Tuning a minibinder against the ribonuclease P protein component

The starting design is a 76-residue minibinder that lays two helices and an acidic loop against the ribonuclease P protein component of Mangrovibacterium. All structures and binding effects here are model predictions, and experiments might show otherwise.

Target: MGEFCLSKSDRLHSKKLIGELFEQGESFFVFPLKVVFLKASFDDGKAVKAAFSVSKRNFKRAVKRNYLKRLMREAYRLNRPALSSFLDERGEQLSVMFIYAAKELRDYQTVEKGMLKALDKLKLMLGDPE

Starting binder: EEEDDEYVRMIERNHRLMRSTIAKVYRLAASSSAGWSDDIVNNIIAAAFRLFLGDLDDDDDDDEEAERLLAYVLSQ

The binder's first helix crosses target Phe29, Lys34 and Ala101, and its Met18, Phe49 and Leu53 gather around target Phe22. Its second helix meets target Lys15, and the following loop faces several basic residues. Each round makes substitutions in the current lead, initially this design, and is compared with it.

Round 1 tries Gly54His, at a loop glycine that grazes target residues 53 to 56. The design ranks lower. The histidine reaches target Ile99, but binder Phe49 and Asn43 each lose a contact, suggesting that a side chain here displaces the binder.

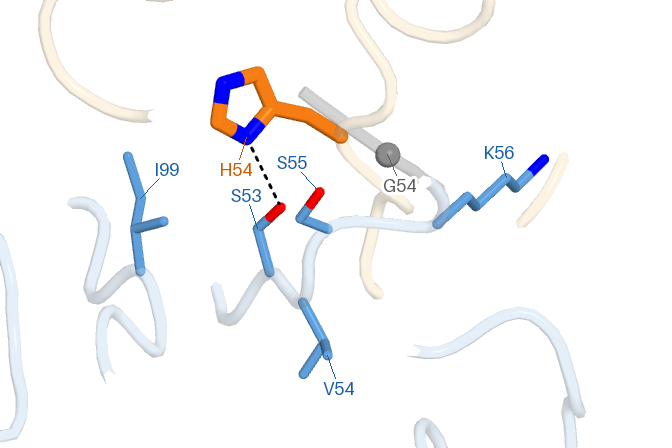
Gly54His near target Ser53 to Lys56 and Ile99, with the old residue gray, the new one orange and the target blue. The close-ups each come from a single predicted structure, whose polar contacts are dashed; the text follows the consensus of the predictions, so the two can differ.

Round 2 pairs Asp4Glu/Asp57Ala. Asp4 contacts target Ala102 and Lys103 and forms a salt bridge with Arg106, while Asp57 has no stable partner. Predicted binding is unchanged. Glu4 loses those contacts and Ala57 only brushes target Lys69, so that salt bridge seems dispensable.

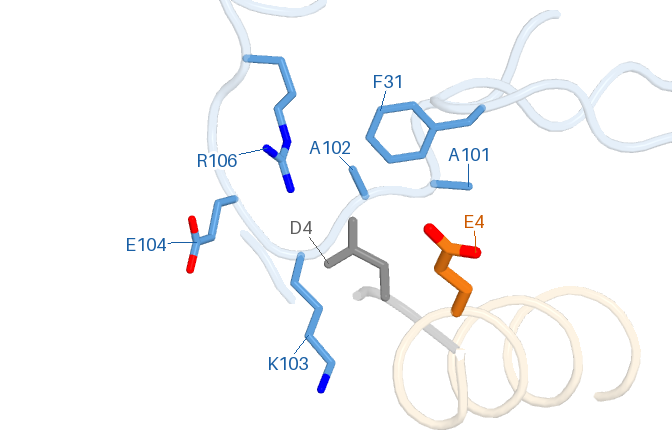
Asp4Glu beside target Ala102, Lys103 and Arg106.

Round 3 changes the same aspartate and a first-helix tyrosine resting on target Glu23, with Asp4Leu/Tyr26Met. The pair is predicted to be deleterious. Neither new residue holds a contact. Losing an acid near basic target residues could be responsible, as could losing the ring.

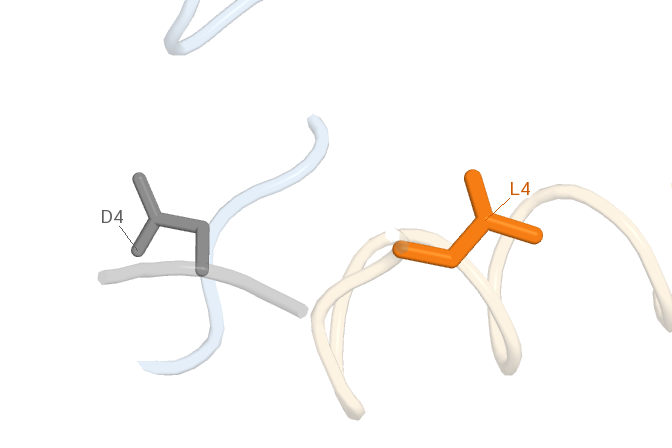
Asp4Leu, with the old binder overlaid on the new pose.

In round 4, Glu3Phe replaces an N-terminal residue that just reaches target Phe31. The result is a predicted gain, and this becomes the current lead. Phe3 nestles among target Phe29, Val30, Phe31, Pro32 and Ala101, and binder Ile11 and Glu12 now also meet Phe29. Covering this nonpolar patch probably outweighs the loss of Asp4's salt bridge.

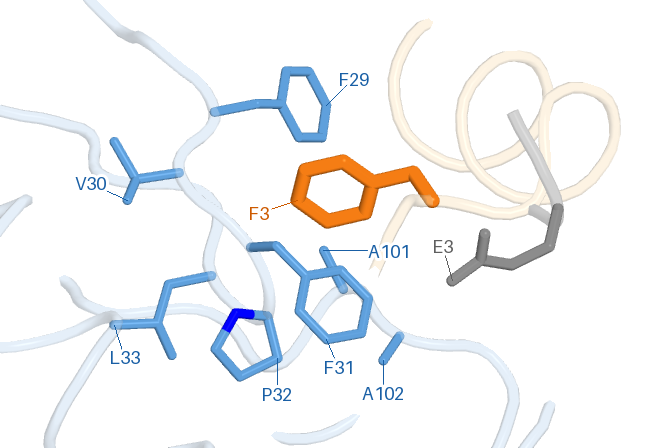
Glu3Phe by target Phe29 to Leu33 and Ala101, with the old binder overlaid on the new pose.

Round 5 tests Glu12Trp/Ile45Ser, where Glu12 lies against target Phe29 and second-helix Ile45 against target Gly19. Predicted binding is sharply reduced. Trp12 still meets Phe29, but Ser45 loses contact and binder Ile22 leaves target Gly19 and Phe22. Loosened central packing is plausible, though the tryptophan may contribute.

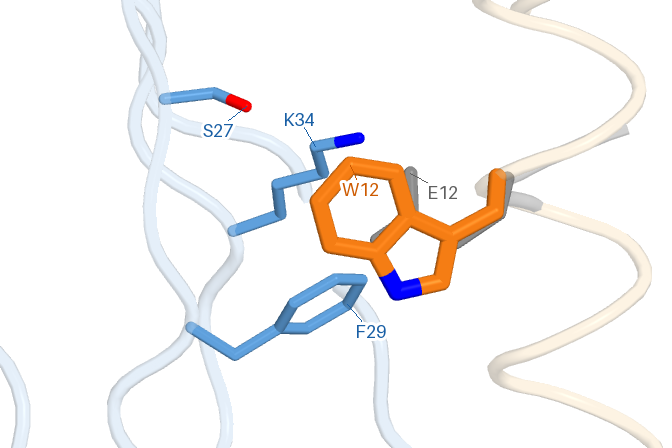
Glu12Trp near target Ser27, Phe29 and Lys34.

Leu56Ala, in round 6, trims a loop residue touching target Ile18. It is predicted to be neutral. Ala56 makes a backbone hydrogen bond to target Lys69, which may offset the lost packing.

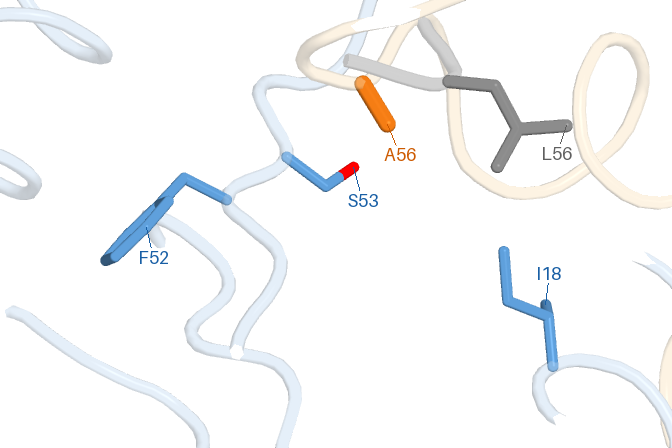
Leu56Ala near target Ile18, Phe52 and Ser53.

Round 7 brings Ile11Phe/Asp58Lys. Ile11 sits on target Phe29 and Ala101, and Asp58 pairs with target Lys69 and Arg73. The design ranks about level. Phe11 adds target Ile99 while Lys58 gives up both salt bridges, so the effects may cancel or both be small.

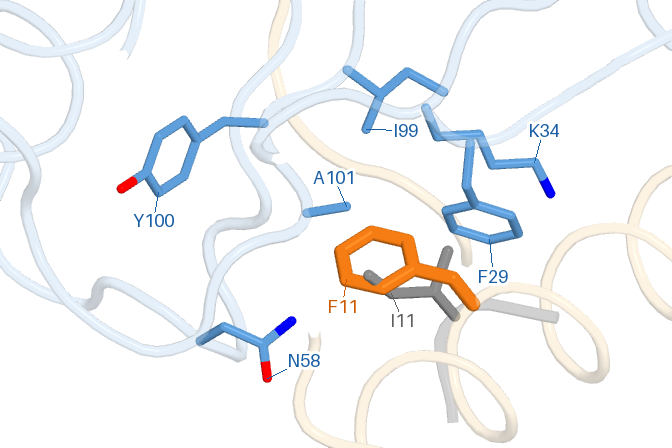
Ile11Phe among target Phe29, Ile99 and Ala101.

Round 8 makes Met10Gln, at a first-helix position with no lasting target contact. Predicted binding is unchanged. Gln10 finds no partner either, as expected of a position outside the interface.

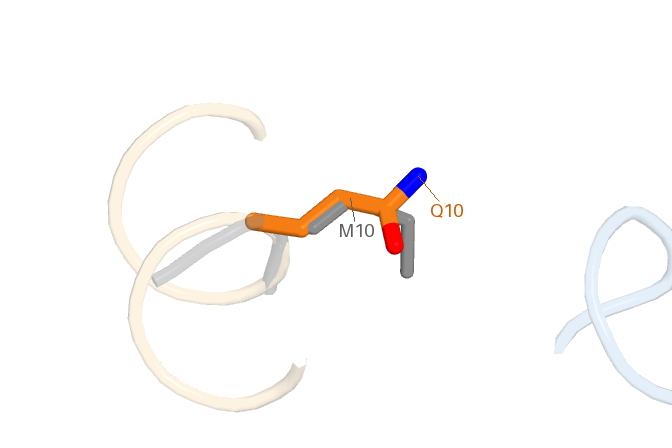
Met10Gln, with no target residue close enough to draw.

Round 9 combines Asp4Tyr/Asp57Ser. In the current lead, Asp4 touches target Lys103 and Asp57 pairs with target Arg11. A large predicted loss follows. Both contacts vanish, and binder Phe3 slips off target Phe29 and Val30. Removing two acids facing a basic surface and unsettling Phe3 could each matter.

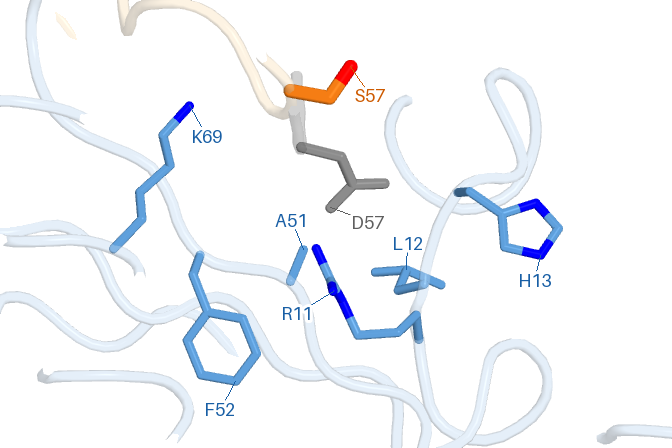
Asp57Ser near target Arg11 and Lys69.

Round 10 introduces Tyr7Phe/Arg19Lys in the first helix. Tyr7 lies along target Ala101 to Lys103 and hydrogen-bonds to Asn58, while Arg19 bonds to the target backbone at Phe22, Glu23 and Gly25. The pair is predicted to be tolerated. Phe7 keeps the packing and Lys19 touches target Glu23, but the hydrogen bonds go, implying that they add little.

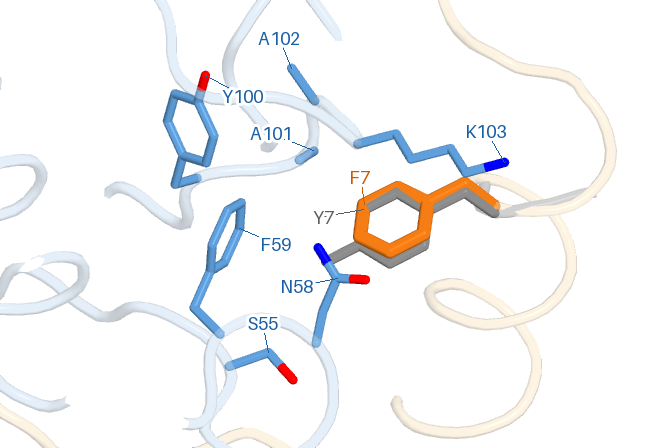
Tyr7Phe between target Asn58 and Ala101 to Lys103.

Leu51Arg, in round 11, alters a second-helix residue at the fringe of target Arg57. It ranks much the same. Arg51 makes no persistent contact, which probably lets it avoid the like charge.

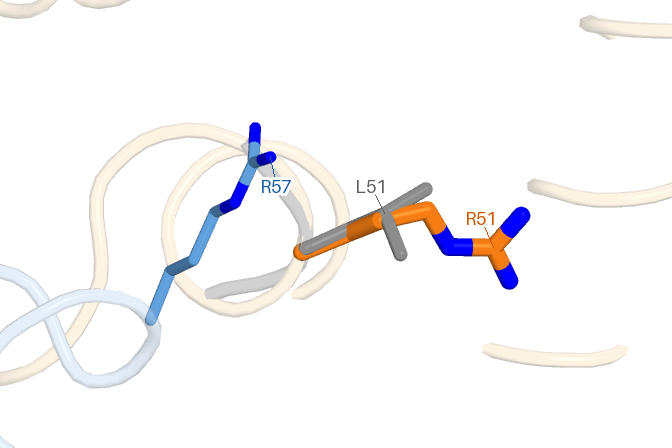
Leu51Arg near target Arg57.

Round 12 tries Ile22Val/Asp59Leu. First-helix Ile22 touches target Gly19, Phe22 and Glu23, whereas loop residue Asp59 has no regular partner. Predicted binding is improved, and the pair joins Phe3 in the current lead. Val22 keeps only Gly19, Leu59 leans on target Lys15, and binder Leu56 gains target Ala51 and Ser53. A better seated loop may explain this, although neither substitution is tested alone.

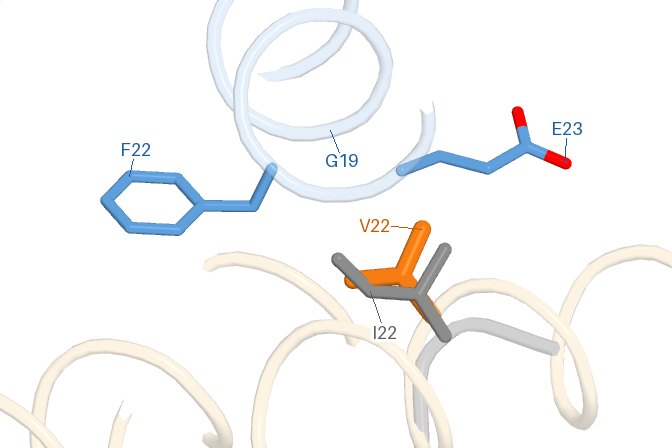
Ile22Val beside target Gly19, Phe22 and Glu23.

Round 13 tests Val8Ile/Arg19Ala. Val8 rests on target Phe29, and Arg19 lies over target Phe22 and Glu23, bonding to nearby backbone. The outcome is predicted to be neutral. Ile8 keeps Phe29 while Ala19 scarcely reaches Phe22, again suggesting that the arginine is optional.

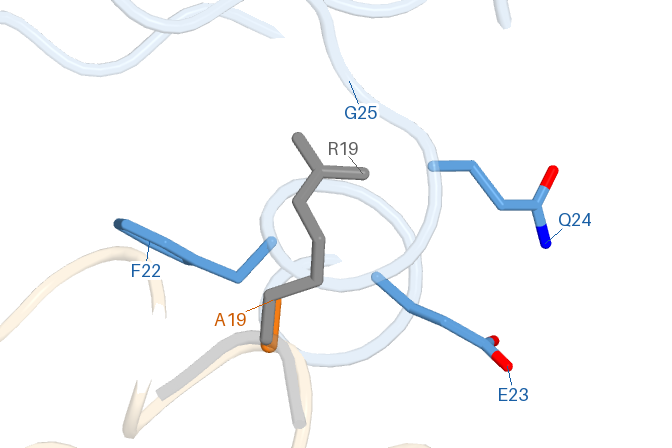
Arg19Ala near target Phe22 to Gly25.

In round 14, Phe3Glu/Tyr26Arg replaces the rings on the target's Phe29 to Pro32 patch and on its Glu23. This is predicted to be highly damaging. Glu3 forms a salt bridge with target Lys103, and Arg26 another with target Glu23. Given round 4, uncovering the patch is a likely cause that these charge pairs cannot repay, though Arg26 may share the blame.

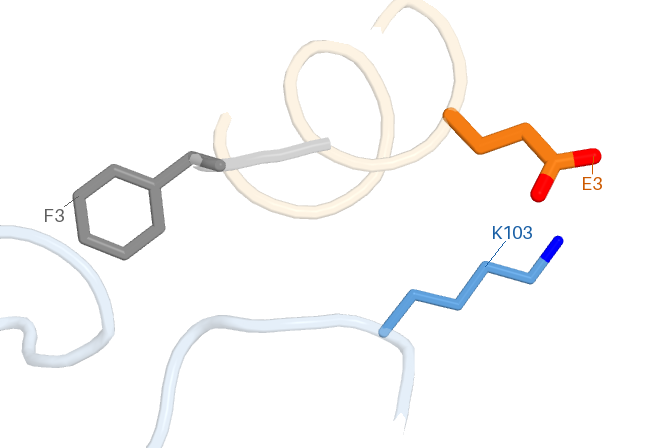
Phe3Glu near target Lys103, with the old binder overlaid on the new pose.

Round 15 makes Asn43Trp/Asp55Gln. Asn43 hydrogen-bonds to target Lys15, and Asp55 forms salt bridges with target Arg65 and Lys69. The design ranks lower. Trp43 only skims Lys15, and Gln55 keeps its backbone bonds but trades both salt bridges for hydrogen bonding to Arg65. Either weakened polar contact could account for the drop.

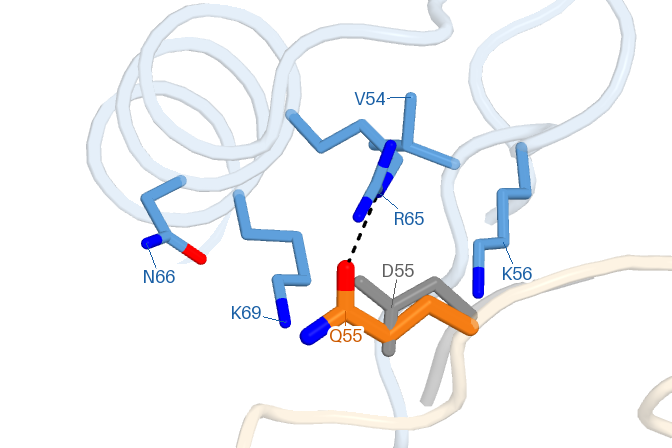
Asp55Gln near target Lys56, Arg65 and Lys69.

Round 16 applies Phe3Tyr/Arg19Lys to the ring on the nonpolar patch and the arginine over target Phe22 and Glu23. Predicted binding is unchanged. Lys19 keeps the packing, and Tyr3 covers most of the patch while bonding to the target backbone at Val30, Phe31 and Leu33. The ring appears to be what counts.

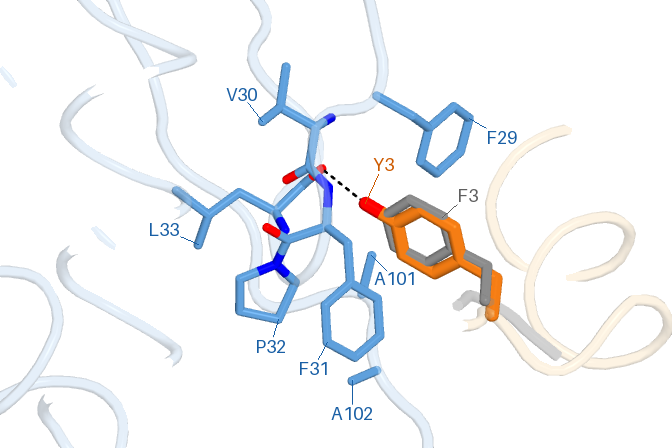
Phe3Tyr against target Phe29 to Leu33 and Ala101.

Round 17 revisits Met10Gln, with the methionine still clear of the target. It is again predicted to be neutral. Gln10 brushes target Arg57 and Asn58, apparently too lightly to matter.

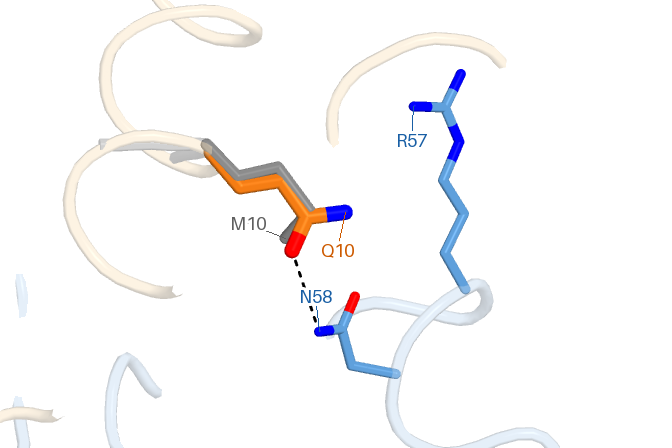
Met10Gln near target Arg57 and Asn58.

Round 18 tries Arg19Lys/Leu56Val. Arg19 sits as before, and Leu56 now contacts target Ala51, Phe52, Ser53 and Met97. The design ranks alongside the current lead. Lys19 retains its packing and Val56 keeps only Ser53. The contacts do not explain why this costs so little, and they caution against crediting Leu56 for round 12.

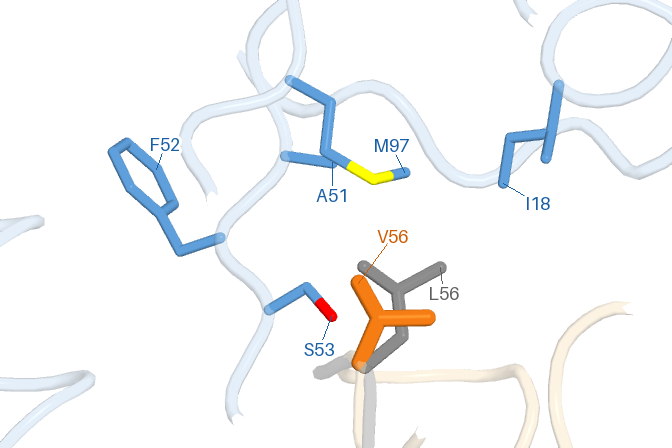
Leu56Val near target Ala51 to Ser53 and Met97.

The best design overall is the round 12 lead, carrying Glu3Phe/Ile22Val/Asp59Leu. It ranks far higher than the start, and its interface is predicted with confidence.

Final binder: EEFDDEYVRMIERNHRLMRSTVAKVYRLAASSSAGWSDDIVNNIIAAAFRLFLGDLDDLDDDDEEAERLLAYVLSQ

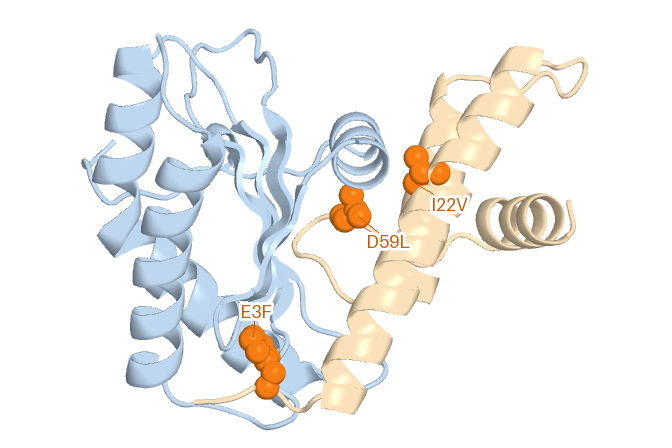
The final complex, with the target pale blue, the binder pale orange and the substituted side chains as orange spheres.

The predictions most clearly favor an aromatic ring, phenylalanine or tyrosine, at binder position 3, covering target Phe29 to Pro32 and Ala101. Beside it, they accept either of those rings at position 7 and nonpolar residues at 8 and 11. Binder His15, Met18, Phe49 and Leu53 surround target Phe22 in the final model, but were never varied. Valine at 22 and leucine at 59 are favored as a pair, while positions 10, 19, 51 and 56 look permissive.

On the evidence of paired substitutions only, the predictions also favor keeping acids at binder positions 4, 55 and perhaps 57, facing the target's lysines and arginines, along with Glu12, Tyr26, Asn43 and Ile45. They disfavor crowding the loop with histidine in place of Gly54, and giving up the ring at position 3, even for a salt bridge.